User: How can a small helical binder cover a site that mixes exposed hydrophobic side chains with polar loops and charges of both signs? The target is a bacterial SGNH hydrolase-type esterase domain-containing protein.

Target sequence: MKHLFIAALCLAGFMQVVAQEPLKDWANFGRYKEANAAVQQPVKAVFMGNSITDGWPSADPDFFTKNGYVGRGIGGQVSAQMLMRFRQDVINLKPQAVVILAGTNDLAHNDYAVTPEQTFDNVVSMVQLAQANGIKVILCSTLPAYQFGWRPELKPAEDIKAFNKKVKAYADAHDILYVDYHSAMKDERDGLPEKYSKDGVHPTLEGYKVMEKLVQEALQKVVK

Starting binder, 63 residues: MKLTKEERKHYIKNYKNLKKKYKKALKEYKKNPSEDKKELVVGLMYDIKDAVFMMKGVLKQLE

Folding the sequences together gives this model.
Amino acid sequence: MKHLFIAALCLAGFMQVVAQEPLKDWANFGRYKEANAAVQQPVKAVFMGNSITDGWPSADPDFFTKNGYVGRGIGGQVSAQMLMRFRQDVINLKPQAVVILAGTNDLAHNDYAVTPEQTFDNVVSMVQLAQANGIKVILCSTLPAYQFGWRPELKPAEDIKAFNKKVKAYADAHDILYVDYHSAMKDERDGLPEKYSKDGVHPTLEGYKVMEKLVQEALQKVVK
Amino acid sequence: MKLTKEERKHYIKNYKNLKKKYKKALKEYKKNPSEDKKELVVGLMYDIKDAVFMMKGVLKQLE
């Protein structure tokens, strides 16, 4: 009896020391918590993605506000983080459609352990979650890049094309609309020309306008 | 897999180079604002964020 109480007190002290480390919000559930509470229905589309989606509403806010579109990108994120927050930041907003743009940060190895196959599996999982909740899906090609500024030793152009081939094949096989930003925006290096990106990855307003024309055409087919 | 000393130096050097580019781009934007300069500053901010995320993930997995 006394030894059990002493052991319980030692465990409680040990657990308190371990629990003193701050919890990490790896998927950044906090980023859109307040914005989600303020969302007004109807939501025609949610744009899920990374920094390319994150920067889009700031670059062209009228494209989002005038169309009933909601941006839910988070800079730096890999597909696993997008999948983790998919219910909070997409499904719970009850959109008619979701636009999924994922792959750049995974192919840059922001999550060292992830493979292109696992990245693709995460995209498929997001598609299936959306469809299970009555949300129409639009899949997008990962934008062209011949270099990443934070990983300049990588040569991503061929990896991006190979990944996009998998996403397109999946979209075609499952009657999912595919928006091909890559073909529309690439230069002869299979990267972004200067008019579409100043750092080779993140779009200019001119680059976003090309993306808007393509995705709007697809959205018109699936949202009212 | 553990990063070599050379790989660790490479990532730190690249991060420092990105910060230098960002500081220069921000200075030029403040001096003579334009949409092109703003777009470069924003792109470099995201590049730095990706560098920090990658270094934290890679270093933590190898410790």
């Amino acid at each position: 009896m006394k030894h059990l109480f002493i052991a319980a007190l030692c465990l409680a002290g040990f657990m308190q020391v371990v629990a003193q480390e701050p919890l990490k919000d790896w998927a950044n559930f906090g980023r859109y918590k307040e914005a989600n509470a303020a969302v007004q229905q109807p939501v025609k589309a949610v744009f899920m993605g990374n920094s390319i989606t994150d920067g889009w509403p700031s670059a062209d806010p009228d494209f989002f506000t005038k169309n009933g579109y909601v941006g839910r990108g988070i800079g730096g994120q890999v597909s696993a983080q997008m999948l983790m927050r998919f219910r909070q930041d997409v499904i719970n907003l009850k959109p008619q459609a979701v636009v999924i743009l994922a792959g750049t940060n995974d192919l840059a190895h922001n999550d060292y352990a992830v493979t292109p196959e696992q990245t693709f599996d995460n995209v498929v999982s997001m598609v299936q979650l959306a469809q299970a909740n009555g949300i129409k899906v639009i899949l997008c090609s990962t934008l062209p890049a011949y270099q990443f500024g934070w990983r300049p030793e990588l040569k991503p152009a061929e990896d991006i094309k190979a990944f996009n081939k998998k996403v397109k094949a999946y979209a075609d096989a499952h009657d999912i609309l595919y928006v091909d930003y890559h073909s529309a925006m690439k230069d002869e290096r299979d990267g972004l020309p200067e008019k579409y990106s100043k750092d080779g990855v993140h779009p200019t307003l001119e680059g976003y306008k090309v993306m808007e024309k393509l995705v709007q055409e697809a959205l018109q087919k699936v949202v009212k | 897999m553990k990063l070599t000393k050379e790989e660790r130096k490479h990532y730190i050097k690249n991060y420092k180079n990105l910060k230098k580019k960002y500081k220069k781009a921000l200075k030029e934007y403040k001096k003579n604002p334009s949409e092109d300069k703003k777009e470069l500053v924003v792109g470099l901010m995201y590049d730095i964020k990706d560098a920090v995320f990658m270094m934290k993930g890679v270093l933590k997995q190898l410790e």

Expert: It needs to match that chemistry patch by patch. Initially, its second helix lays Tyr46 against target Ser51 and His202 and pairs Asp36 with target Lys198, while its first helix meets the loop around target Trp150. All structures and binding effects here are predictions from modelled interfaces, not measurements.

User: What does the first step, M54F with V58L, do?

Expert: The modelled interface improves. On the second helix, Phe54 keeps methionine's contact with target Arg151 and adds target His109 and Asn110. Leu58 reaches target Phe14 and Tyr112, where valine had no stable partner. The binder shifts, bringing its Leu3 and Ile12 against target Phe14. Broader hydrophobic coverage may explain the gain, though neither replacement is isolated. Both enter the parent sequence, the best design so far and the basis for further edits.

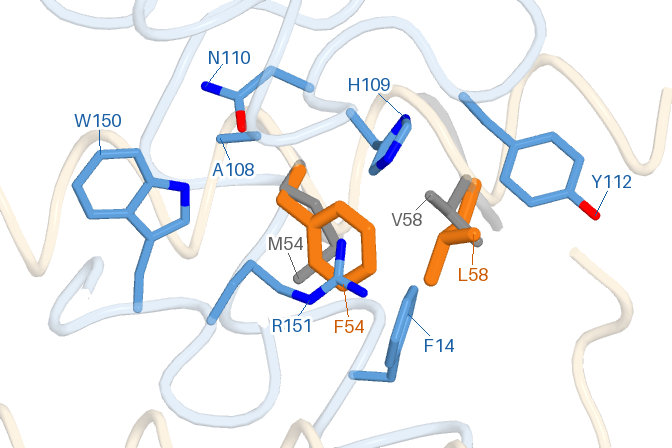
M54F and V58L near target Phe14, His109, Tyr112 and Arg151, with old side chains gray, new ones orange and target residues blue. Here and below, any dashes link polar atoms that lie close in one sampled model; only those that persist from model to model count as bonds in the text.

User: What about E35Q with F53I?

Expert: The pair comes out ahead in the prediction. Gln35, early in the second helix, grazes target Leu205, whereas glutamate made no lasting contact. Ile53 keeps phenylalanine's contacts with target Glu21 and Gly76 but trades Gly75 for Asn110. A compact branched side chain may fit these loops better, or removing the charge at 35 may help. Both replacements carry forward.

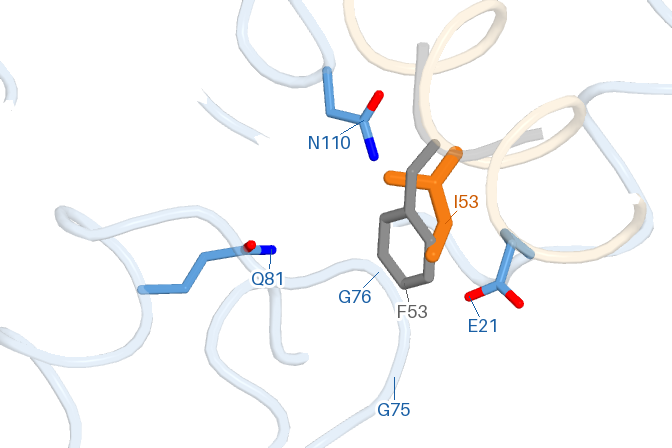
F53I beside target Glu21, Gly75, Gly76 and Asn110.

User: And E39D with G57N?

Expert: The prediction is essentially unchanged. The shorter Asp39 still touches target Thr204 and hydrogen-bonds to the Leu205 backbone. Asn57 bonds to the backbone of target Asn110, which glycine only brushed, but binder Ile53 and Phe54 lose some packing, perhaps cancelling the benefit. The parent sequence stays.

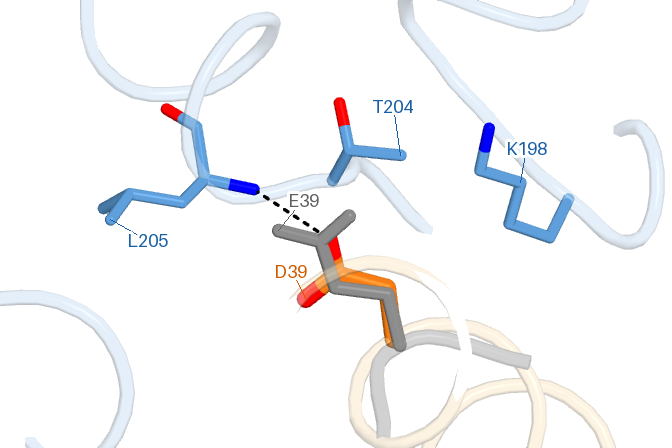
E39D near target Lys198, Thr204 and Leu205.

User: How does H10A with D50N fare?

Expert: It comes out level and is not kept. Ala10, on the first helix, gives up histidine's hydrogen bond to target Glu153. Asn50, like aspartate, bonds to target Asn110 and rests against Trp150, suggesting that this position needs no charge.

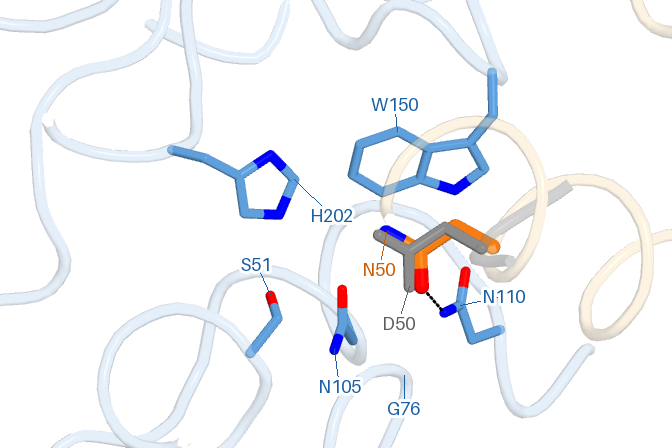
D50N among target Asn105, Asn110 and Trp150.

User: What follows from G43A with G57N?

Expert: The predicted effect is neutral. Ala43's methyl group turns a glancing contact with target Asp199 into packing, and Asn57 again bonds to the target's Asn110 backbone. Binder Asp47, however, leaves target Trp150. Neither replacement is retained.

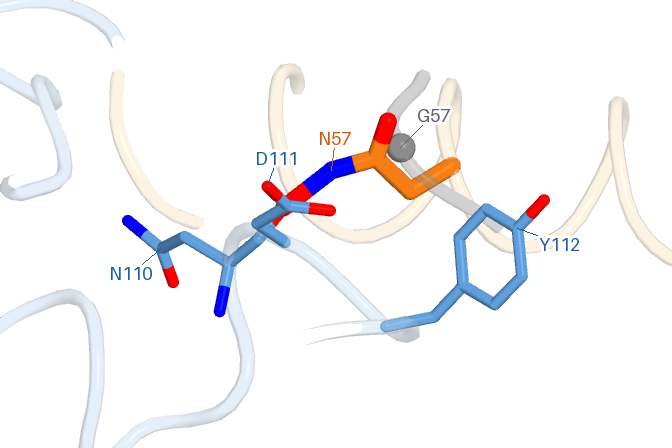
G57N beside target Asn110, Asp111 and Tyr112.

User: And Q35S with I53E?

Expert: The modelled interface holds about even, so the parent sequence stands. Ser35 loses the faint touch on target Leu205. Glu53 keeps only Gly76 among isoleucine's packing partners and puts a negative charge near target Glu21. A new salt bridge from binder Lys49 to that glutamate, and a hydrogen bond from binder Asp50 to target Asn105, may offset the repulsion.

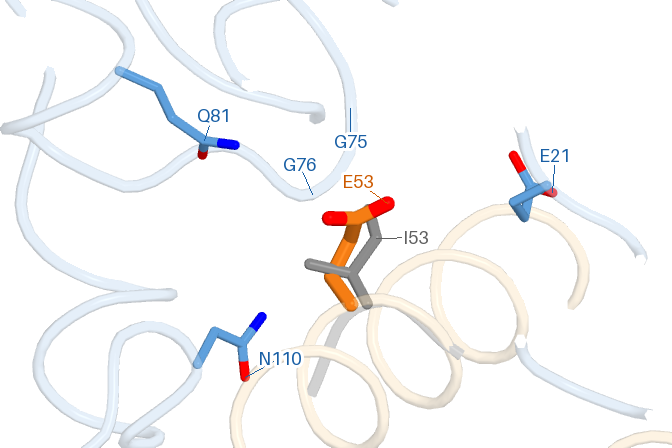
I53E near target Glu21, Gly76 and Asn110.

User: What happens with K49Q and D50G?

Expert: There is little predicted change, and neither is adopted. Gln49 lies against target Gly75 as lysine did. Gly50 loses the hydrogen bond to target Asn110 and most contact with Trp150, while binder Asn14 gains bonds to the backbone of target Gly149 and Trp150, possibly compensating.

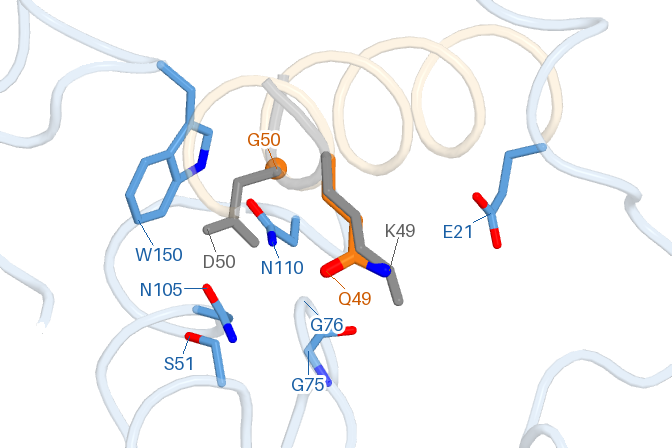
D50G and K49Q near target Gly75, Asn110 and Trp150.

User: How about K9Q with K49R?

Expert: The predicted effect is negative, and the pair is dropped. Binder position 9 has no stable target contact with either side chain. Arg49 keeps lysine's charge but only skims target Gly75, and binder Leu3, Tyr46 and Ile53 lose contact with target Phe14, Asp54 and Glu21, respectively. The broader guanidinium group may disturb the fit, though K9Q could also contribute.

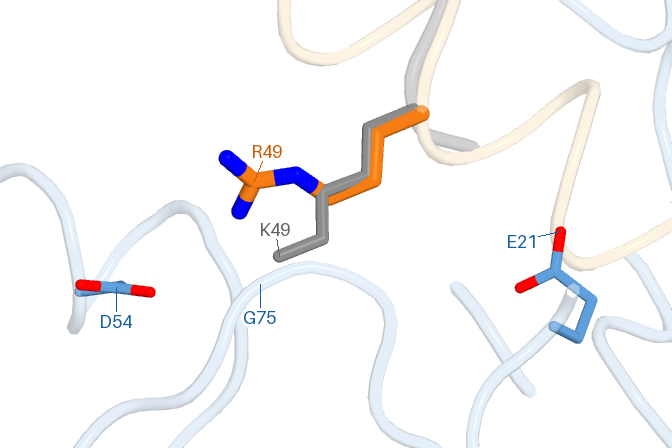
K49R beside target Glu21, Asp54 and Gly75.

User: What does the step with F54Y and L59V give?

Expert: The modelled interface deteriorates, so the parent sequence remains. Tyr54 preserves the ring's contacts with target His109 and Arg151. Near the binder's end, Val59 no longer reaches target Phe14, Met15 and Val18, which leucine covered. Binder Leu3, Ile12 and Tyr15 also lose packing against that hydrophobic helix. Uncovering it plausibly costs something, but either replacement could be responsible.

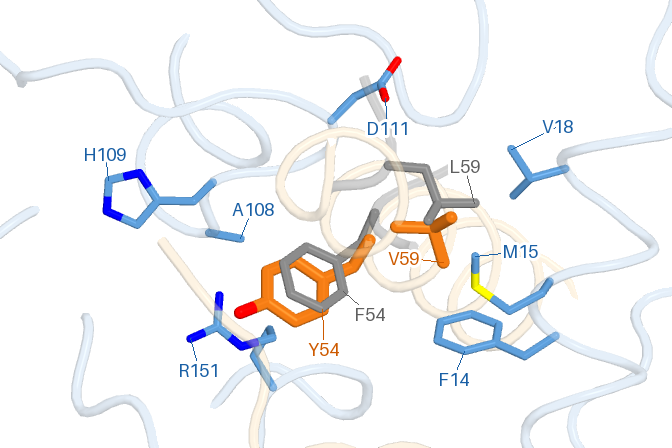
F54Y and L59V with target Phe14, Met15, Val18, His109 and Arg151.

User: And D36L with L44Y?

Expert: This design comes out far behind in the prediction and is discarded. Leu36 still touches target Lys198 but cannot form aspartate's salt bridge. Tyr44, like leucine, hardly meets target Asp199. Farther along, binder Val52, Ile53 and Lys56 lose contacts. The missing charge pair is a likely cost, although the bulk of Tyr44 may matter too.

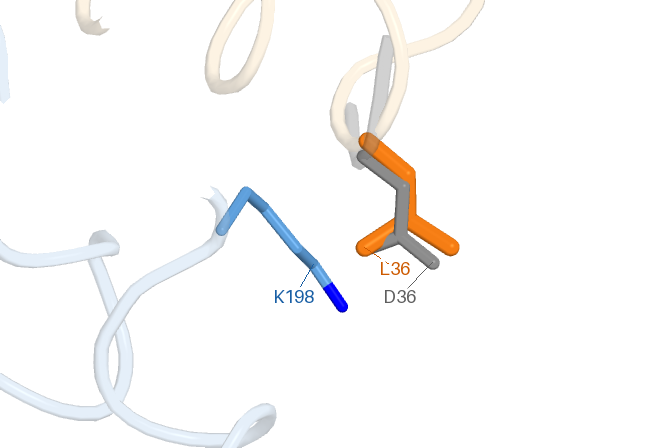
D36L beside target Lys198.

User: What about D36Y with L59T?

Expert: The predicted effect is negative, and neither carries forward. Tyr36 stays against target Lys198, exchanging the salt bridge for a hydrogen bond to target Glu194. The small, polar Thr59 loses leucine's hydrophobic contacts. The binder shifts, and its Leu3, Ile12 and Tyr15 again lose their packing, so both ends of the interface may suffer.

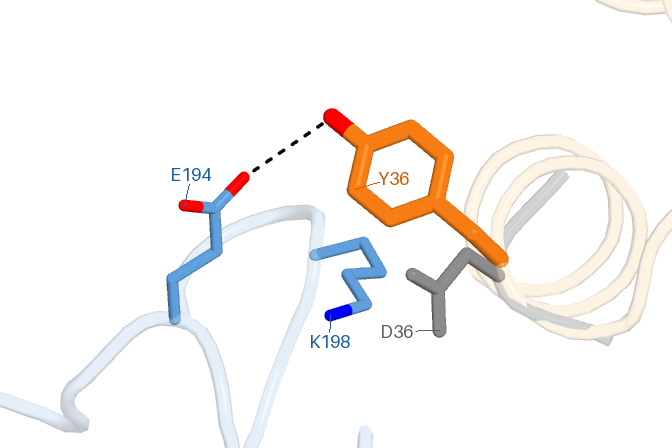
D36Y near target Glu194 and Lys198.

User: How do K49M and L59M compare with the parent sequence?

Expert: They roughly tie with it in the prediction and are not kept. Met49 preserves the contact with target Gly75. Met59 loses leucine's hold on the target helix, so that loss alone need not be costly. Here binder Leu3, Ile12 and Tyr15 keep their packing, and binder Phe54 gains target Tyr112, which may explain the tolerance.

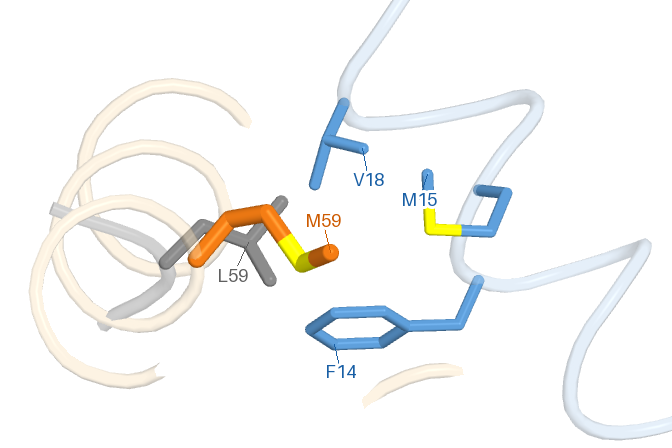
L59M near target Phe14, Met15 and Val18.

User: And D36R with F54Y?

Expert: The pair comes out behind in the prediction and is set aside. Arg36 forms a salt bridge with target Glu194 but places positive charge beside Lys198, formerly aspartate's partner. Tyr54 adds a hydrogen bond to target Arg151. The binder shifts and loses packing against target Phe14 and Val17; this and the repulsion may outweigh the new bonds.

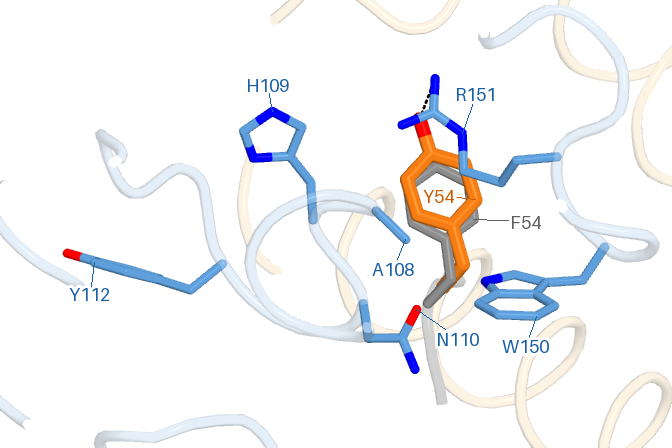
F54Y among target His109, Asn110, Tyr112 and Arg151.

User: What does H10Y with D50W do?

Expert: The modelled interface deteriorates sharply, leaving the parent sequence in place. Tyr10 lies against target Pro152 and Glu153, now bonding to the latter's backbone. Trp50 loses aspartate's bond to target Asn110, gains one to His202 and presses against Ser51, Gly75 and Gly76. The binder moves, shedding contacts with target Phe14 and Val17. Since asparagine and glycine are tolerated at 50, the indole may be too bulky, though its effect is not isolated.

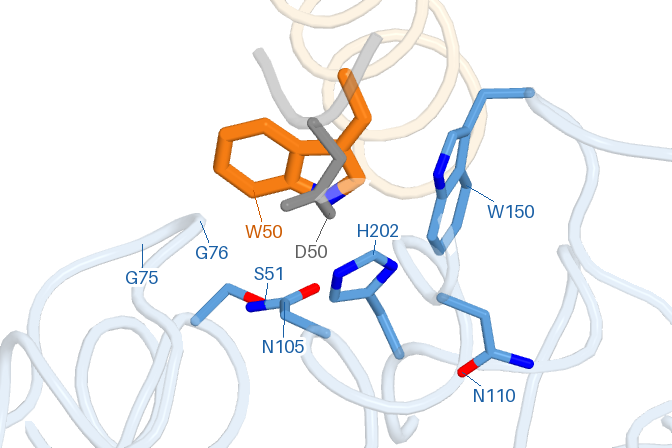
D50W among target Ser51, Gly75, Gly76, Trp150 and His202.

User: And L18Q with Y46N?

Expert: The predicted effect is negative, and both are dropped. On the first helix, Gln18 keeps leucine's contact with target Gly149 but loses Trp150. Asn46 retains only target His202, whereas tyrosine also spanned Ser51, Asp54 and Gly75. The binder shifts, again losing packing against target Phe14 and Val17. These polar amides probably substitute poorly for the nonpolar surfaces they replace.

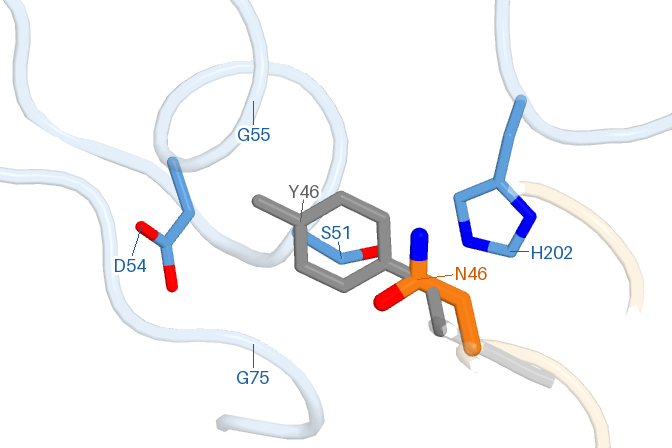
Y46N near target Ser51, Asp54, Gly75 and His202.

User: Which design is best overall?

Expert: The one carrying E35Q, F53I, M54F and V58L, which comes out far ahead of the start, with a confidently predicted interface.

Final sequence: MKLTKEERKHYIKNYKNLKKKYKKALKEYKKNPSQDKKELVVGLMYDIKDAVIFMKGLLKQLE

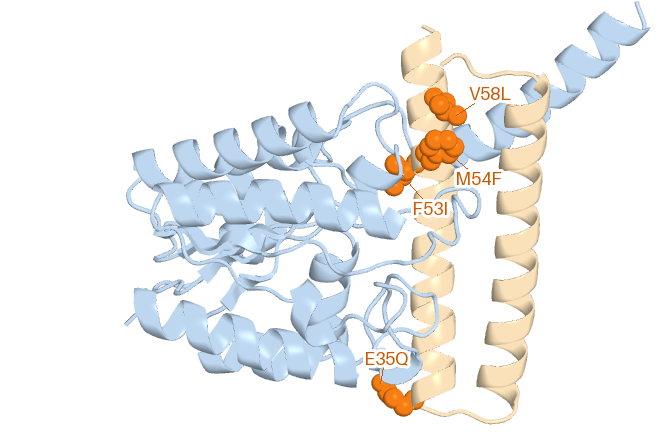
The final complex, with the target pale blue, the binder pale orange and side chains that differ from the start as orange spheres.

User: What does this target want from a binder?

Expert: The predictions favor broad hydrophobic coverage, though paired replacements leave individual contributions uncertain. At the target's loops, that means a branched Ile53 by Gly76, an aromatic Phe54 against His109 and Arg151, and a Leu58 long enough to reach Tyr112. Binder Leu3, Ile12, Tyr15 and Leu59 cover the target helix from Phe14 to Val18, and lost packing there recurs in the designs that fall behind.

They also favor an acidic residue at binder position 36 facing target Lys198, a tyrosine ring at 46 by target Ser51 and His202, and leucine at 18 against target Trp150. Binder position 39 accepts either acid, and position 50 tolerates small neutral residues.

The changes to avoid, on these predictions, are removing or reversing the charge at 36, adding large rings at 44 or 50, and using arginine at 49, tyrosine at 54 or short branched residues at 59. An extra hydrogen bond brings no predicted gain when existing packing is lost along with it.